# Designing a minibinder against a Nevskia PaaI family thioesterase

The target is a PaaI family thioesterase from Nevskia.

Target sequence: MNPVFSMTADEQQHFFITRVPHNEALGMRVTHCSPGKLSFDLPYSAELVGNPVTGEMHEGTLTVLLDATAGSVVLTQLDDLRRTATLDLRLDFLRRAKAGADIHCDAWCLTITDHVATVRAIAHEGDSADPVAVATGSFAVFPPSTKPAAGAAT

Starting binder: MSAYRRLFEEHLKFVRSFAKEDGISDVTVSVEIEREGGRKRVRIKSEEHEYSKDFVTLAIFEAFLNH

Co-folded model of the target and the binder:
Amino acid sequence: MNPVFSMTADEQQHFFITRVPHNEALGMRVTHCSPGKLSFDLPYSAELVGNPVTGEMHEGTLTVLLDATAGSVVLTQLDDLRRTATLDLRLDFLRRAKAGADIHCDAWCLTITDHVATVRAIAHEGDSADPVAVATGSFAVFPPSTKPAAGAAT
Amino acid sequence: MSAYRRLFEEHLKFVRSFAKEDGISDVTVSVEIEREGGRKRVRIKSEEHEYSKDFVTLAIFEAFLNH
């Protein structure tokens, strides 16, 4: 059994967010975790605004959110905890995020082998049929490591 | 915008610290931002490396500093 599914919600928050400095700094929160599906929220914050005139969140933060969620969903399809790494991720921004809106990111692990996983992710403001951005890509899967983690696992 | 640059600089310090501590050389990452049909497209590619995730995040922060 993947240990992620034995965790409490607080333990999942620590595993995916708190111990990952950039995820924690952006204020991401885990909102769903099941085999092959993972969701993170990015609460709206004035500190994350890219254009102060419009109040829209910076697209760089949305890109980090999509990459983090997509890479982390791979871990829900493994029997043990492993490092993953982005190989190739393509994102399309379909519209600007609305000022004041929290962003919800849903990711799905489409396929996985011993070495590579493919993923799909969307970022939206509560209606998954009207996404702000969509992403598709692949992530490398590494063998389990006995070395203590020095950086983000996902 | 100031907060975004601060996040980039903090993450840069973090990555440099653990890369030095663990003897990890820089990981090659490219982030391309382009427009297609009035939409913004981002392409992220990274060499296959166990520790590339933090370098990818750093590259994303850097690529969007002026966008």

All structures and effects on binding described here are computer predictions, not laboratory measurements.

## Round 1: V56Y

Binder V56, in helix 2, rests against T86 on a target strand. With V56Y, the design is predicted to bind much more loosely than its parent, the starting sequence. The model cannot place the variant reliably, perhaps because tyrosine needs more room than this valine site offers. V56 stays.

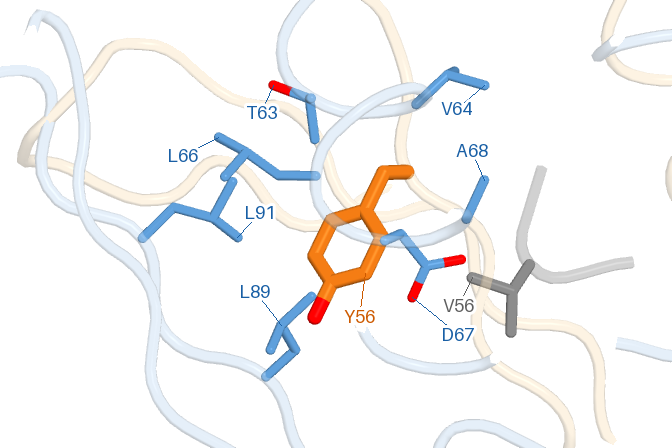
V56Y laid onto the parent's pose near target T63, V64, D67 and L89, with the old side chain gray, the new one orange and target residues blue. Each close-up shows one of several predicted models, with close polar atoms joined by dashes; the description keeps to bonds found in a majority of the models.

## Round 2: Y4Q/F18R/I60M

In binder helix 1, Y4 lies against target H58 and G60, and F18 against target A150 and G151. Binder I60, in helix 2, meets target T63, V64 and D67. Predicted affinity after Y4Q/F18R/I60M is sharply reduced.

M60 keeps the same partners, but Q4 only grazes the target, and R18 brings a positive charge close to target R83. Binder F14 and D54 also lose their hold on the target's tail. The missing ring and the charge repulsion are both plausible culprits. The parent is kept.

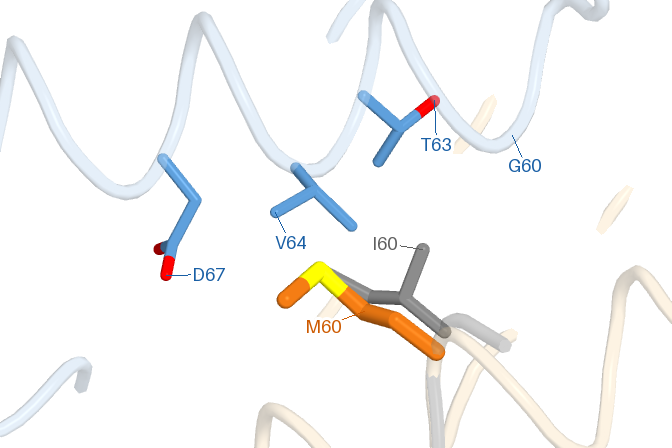
I60M with target G60, T63, V64 and D67.

## Round 3: R43H/Y51D

Binder R43, on strand 2, forms a salt bridge with target D88 and lies against target R90. Binder Y51, in the following loop, leans on target R83. R43H/Y51D behaves as an improved binder in the prediction.

H43 hydrogen-bonds to both D88 and R90, and D51 makes a salt bridge with R83. Histidine may suit this mixed-charge spot better than an arginine beside another arginine, while aspartate complements R83, though neither change is tested alone. The gain comes despite binder F18 leaving the target's tail. This becomes the parent.

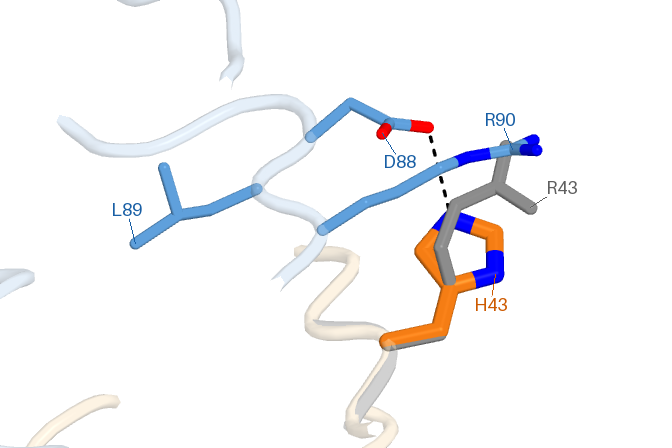
R43H with target D88, L89 and R90.

## Round 4: E50P

Binder loop residue E50 touches target R83 and F142. E50P gives a design predicted to bind about as tightly as the parent. Proline keeps both contacts, suggesting that the acid group adds little in this background. E50 is retained.

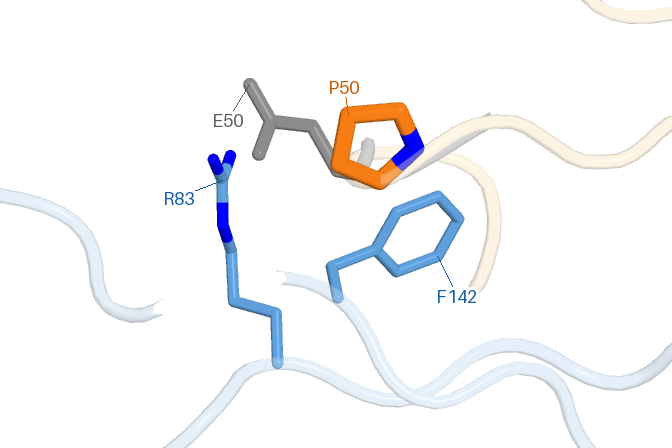
E50P with target R83 and F142.

## Round 5: K40L/D51Y/D54Y

Binder K40, on strand 2, makes a salt bridge with target E59 and contacts target F93, including a backbone hydrogen bond. Binder D51 pairs with target R83, and D54 in helix 2 brushes target H22. Computed affinity after K40L/D51Y/D54Y falls steeply.

No dependable arrangement emerges. The changes remove the charges behind the E59 and R83 pairings and add bulk, any of which could matter. Tyrosine at 51 was accommodated in the starting design, so it is unlikely to be the whole cause. None is kept.

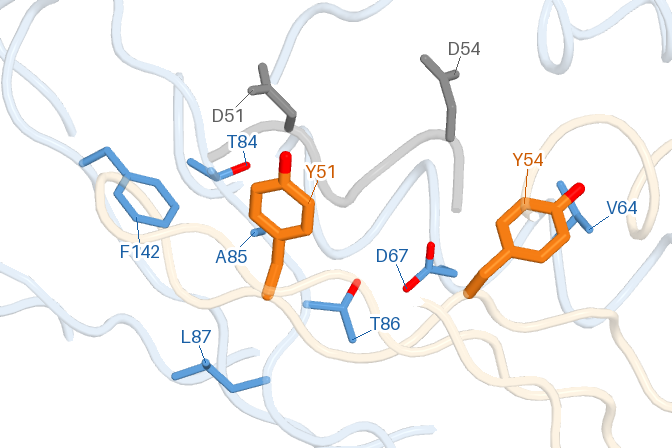
D51Y/D54Y laid onto the parent's pose near target V64, D67, T84 to L87 and F142.

## Round 6: H49L

Binder H49, in the loop after strand 2, has only glancing contact with target A85 and F142. H49L is modelled as a weaker binder. Leucine is just as marginal there, so the contacts do not explain the loss. H49 stays.

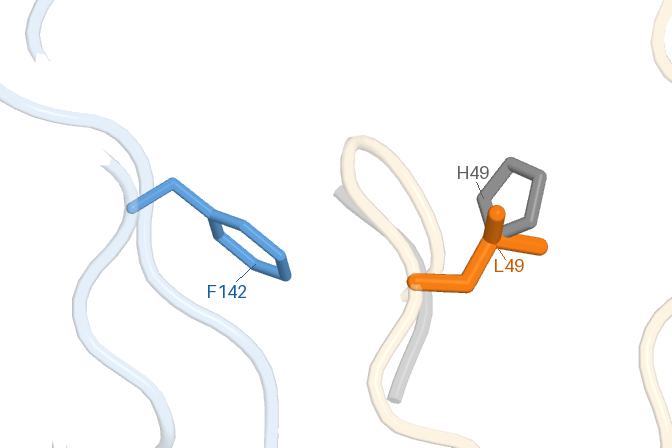
H49L beside target F142.

## Round 7: M1S

The binder's first residue, M1, skims target V49, G50 and H58. With M1S, the design is predicted to bind more tightly than the parent. S1 hydrogen-bonds to the backbone of V49, and far away binder D51 gains a salt bridge with target K147. A small polar residue probably makes better use of this exposed backbone than a floppy methionine. M1S is carried forward.

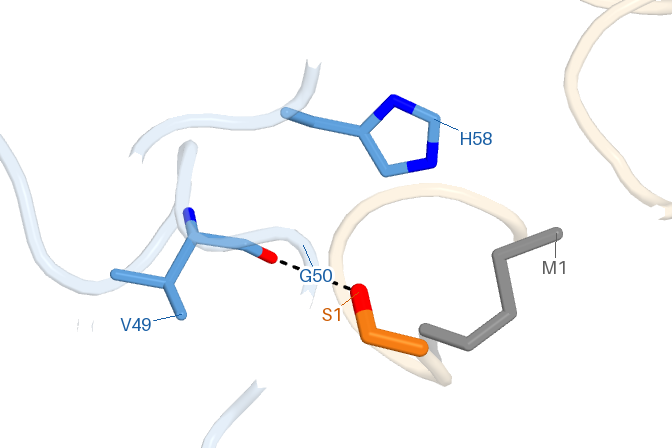
M1S with target V49, G50 and H58.

## Round 8: S46A

Binder S46, on strand 2, makes a backbone hydrogen bond with target L87. Expected affinity after S46A is essentially unchanged. Alanine keeps the bond, which makes sense for an interaction that does not use the serine hydroxyl. The parent stays.

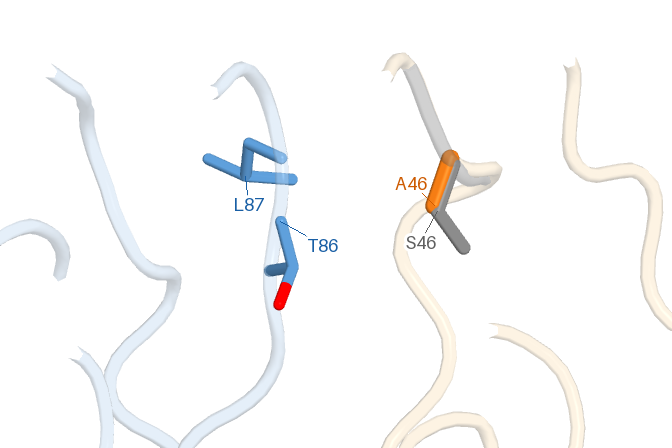
S46A with target T86 and L87.

## Round 9: E50P

In the current parent, binder E50 sits against target F142. E50P behaves in the model as roughly equivalent to the parent. Proline holds that contact, while the bridge from binder D51 to target K147 disappears, suggesting that this bridge is dispensable. The change is not adopted.

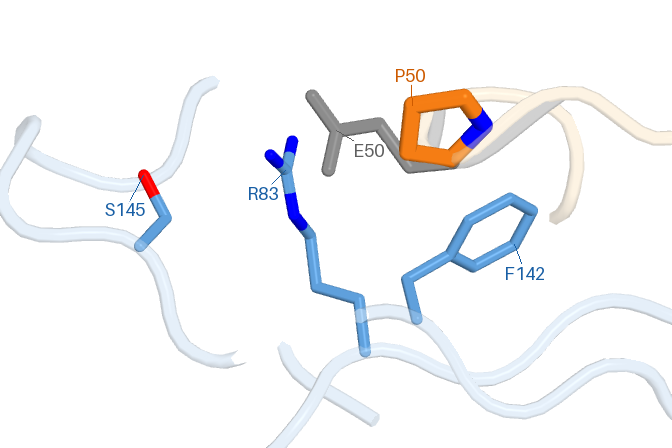
E50P with target R83, F142 and S145.

## Round 10: K45R

Binder K45, on strand 2, only just reaches target L87 and D88. K45R yields a binder predicted to be about as tight as the parent. Arginine keeps the charge and remains peripheral, with no salt bridge to D88. K45 stays.

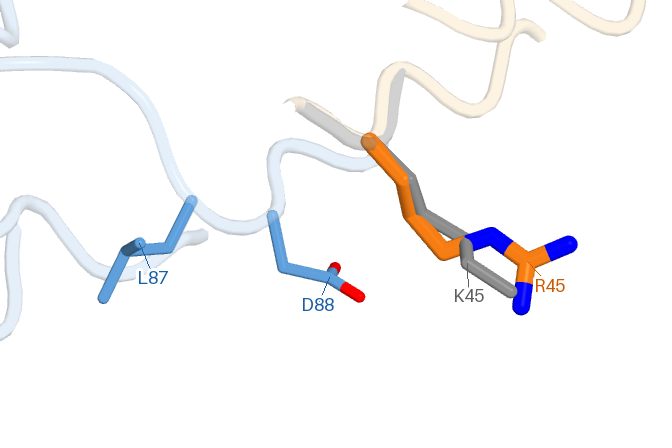
K45R with target L87 and D88.

## Round 11: Y4L/E50K/F64N

Binder Y4 contacts target H58 and G60, binder E50 contacts target F142, and binder F64, in helix 2, covers target H58, E59, G60 and T63. Predicted affinity after Y4L/E50K/F64N is greatly reduced.

The model finds no convincing placement. Both aromatic rings over the target's H58/G60 patch are gone, and K50 could repel nearby target R83, but these effects cannot be separated. The parent is retained.

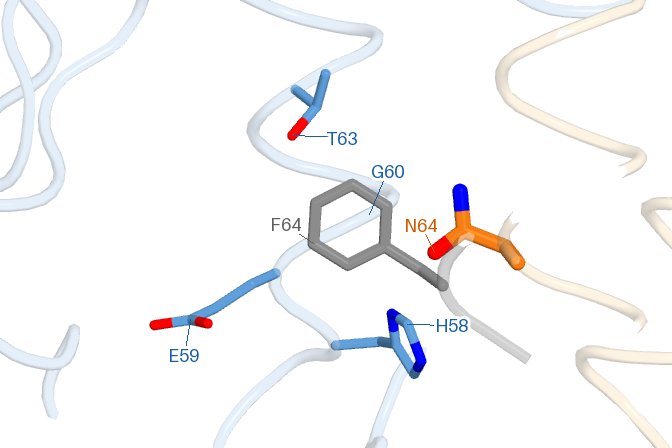
F64N with target H58, E59, G60 and T63.

## Round 12: Y4Q/F14V

In binder helix 1, Y4 lies over target H58 and G60, and F14 against target P21. Y4Q/F14V comes out as a badly compromised binder in the prediction.

Q4 hydrogen-bonds to H58 but leaves G60, while V14 still reaches P21. Binder A3 and V56 lose contact with target E47 and T86, respectively. A hydrogen bond may be a poor trade for a broad ring over a glycine, although shrinking F14 could also contribute. Neither change is kept.

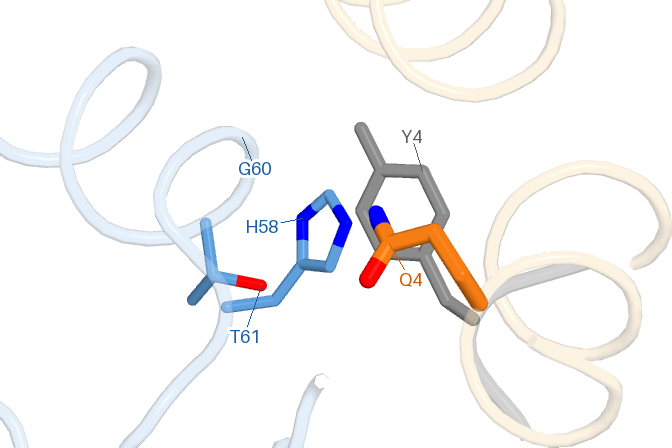
Y4Q with target H58, G60 and T61.

## Round 13: E50Q/I60V

Binder E50 touches target F142, and binder I60 sits on T63 and V64 of a target helix. With E50Q/I60V, the design is predicted to bind far more loosely than the parent.

Q50 contacts target R83 and F142, and V60 contacts target G60, T63 and V64. However, binder V56 loses target T86 and binder F61 loses target V64. The shorter valine may disturb the seating of helix 2, but E50Q cannot be ruled out. The parent stands.

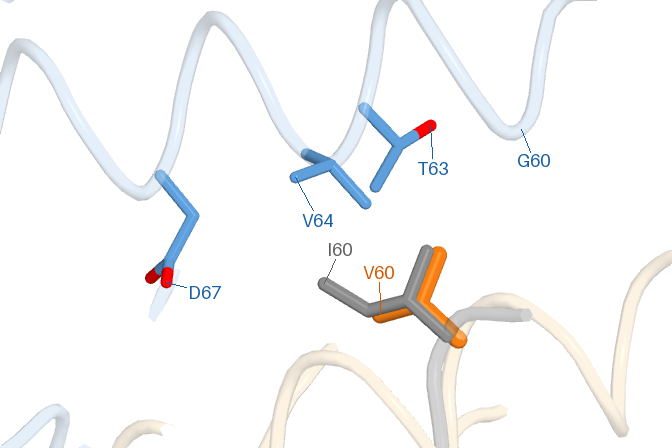
I60V with target G60, T63, V64 and D67.

## Round 14: Y4H/R41K/I44Q

Binder Y4 rests on target H58 and G60. On binder strand 2, R41 forms a salt bridge with target D92, while I44 meets target L89 through its side chain and a backbone hydrogen bond. Modelled affinity after Y4H/R41K/I44Q drops heavily.

The variant's position on the target is uncertain. Lysine preserves the charge at 41, so likelier causes are a polar glutamine facing L89 and the smaller ring at 4, though neither is isolated. All are discarded.

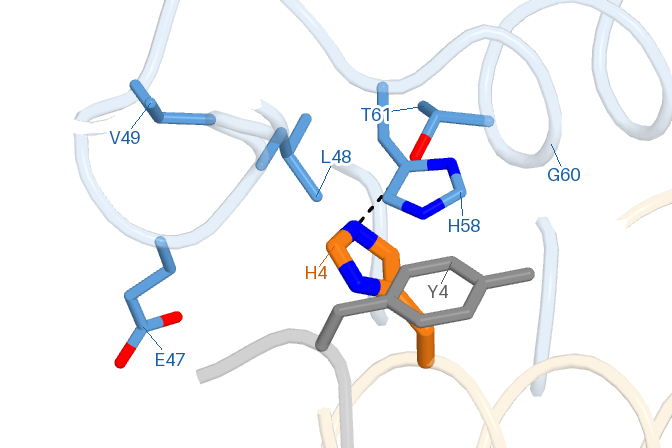
Y4H with target E47, L48, V49, H58, G60 and T61.

## Round 15: S2E

Binder S2, just before helix 1, has no lasting contact with the target. S2E behaves as a poorer binder in the calculation. Glutamate finds no steady partner either, and binder F14 and F18 actually gain contact with target G151, so the contacts leave the loss unexplained. S2 stays.

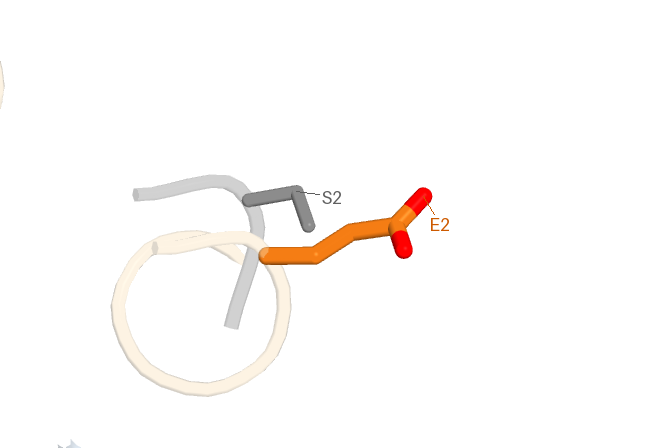
S2E, with no target residue close enough to be drawn.

## Round 16: L7V/S46A

Binder L7, in helix 1, touches target L26, and binder S46 bonds to the backbone of target L87. L7V/S46A gives a design expected to bind about as tightly as the parent.

V7 reaches target A25 and L26, and A46 keeps the backbone bond. Binder R6 gains a salt bridge with target E47, while binder F14 loses target P21. Either aliphatic side chain seems adequate at 7. The parent is unchanged.

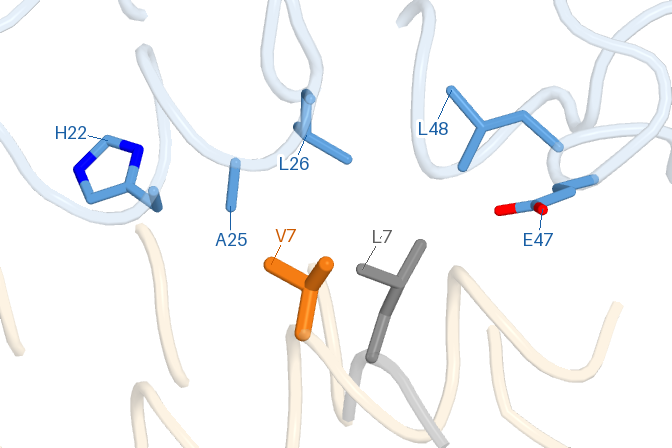
L7V with target H22, A25, L26, E47 and L48.

## Round 17: A3G/S46A/F61L

Binder A3, in helix 1, touches target E47, and binder S46 pairs with the backbone of target L87. Binder F61, in helix 2, contacts target V64. Predicted affinity after A3G/S46A/F61L is improved.

L61 meets both H22 and V64 of the target, A46 keeps its bond, and G3 hardly reaches E47. Binder R6 gains a salt bridge with E47 and binder K53 settles against target V20, while binder H11 and D54 let go of H22. Leucine may fit between the target helices better, and glycine may make room for R6. S46A was neutral alone, which points toward the other changes without distinguishing them. All three are carried forward.

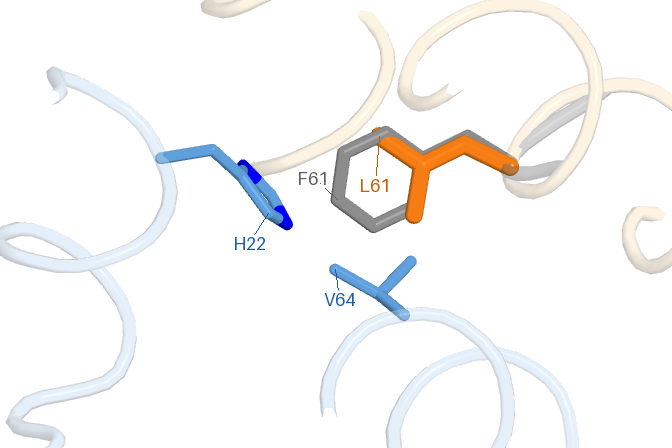
F61L with target H22 and V64.

## Round 18: E50P

In this parent, binder E50 contacts target R83 and F142. E50P is modelled as a far weaker binder.

Proline keeps both contacts, and the distant bridge from binder R6 to target E47 is lost. That hardly explains so large a drop from a change that was neutral twice before. Tolerance for proline's rigid backbone may depend on the surrounding sequence. E50 stays.

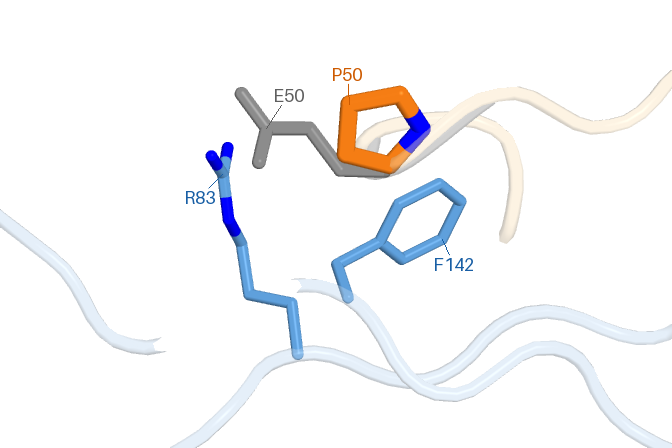
E50P with target R83 and F142.

## The resulting design

The best design is the one from round 17, carrying M1S/A3G/R43H/S46A/Y51D/F61L. It is predicted to bind far better than the start, and the model is confident about its interface.

Final binder: SSGYRRLFEEHLKFVRSFAKEDGISDVTVSVEIEREGGRKRVHIKAEEHEDSKDFVTLAILEAFLNH

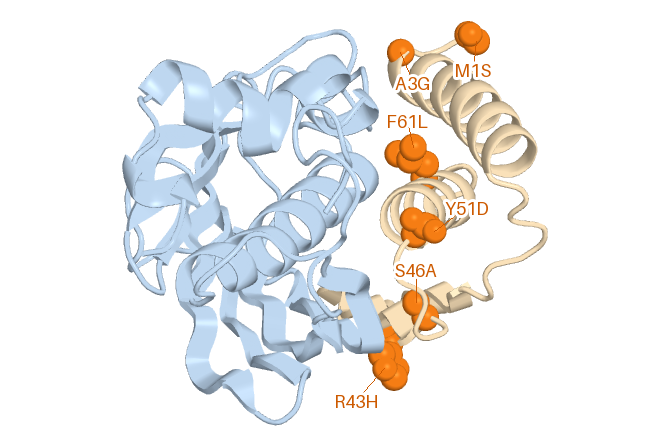
The whole final complex, with the target pale blue, the binder pale orange and side chains that differ from the start as orange spheres.

## What this target wants

The predictions favor a binder strand running along target L87 to F93, with backbone hydrogen bonds from binder positions 40, 42, 44 and 46. Hydrophobic V42 and I44 meet target L91, F93 and L89, while serine or alanine serves at 46. Polar partners line this strand and the next loop: binder K40 for target E59, R41 for target D92, H43 for target D88 and R90, and D51 for target R83. Binder E48 and E50 lie against target F142.

On the helices, the favored designs keep aromatic Y4 and F64 over target H58 and G60, and F14 on target P21. They use compact side chains at V56, T57, I60 and L61 against target T86, H22, T63 and V64. Serine at binder position 1 is preferred to methionine, and binder R6 pairs with target E47.

The predictions argue against tyrosine at binder position 56, leucine at 49 and glutamate at 2, and proline at 50 is neutral at best. Replacing Y4 or F64, shortening I60, making I44 polar or placing positive charge near target R83 also looks risky, although these were only tried alongside other changes.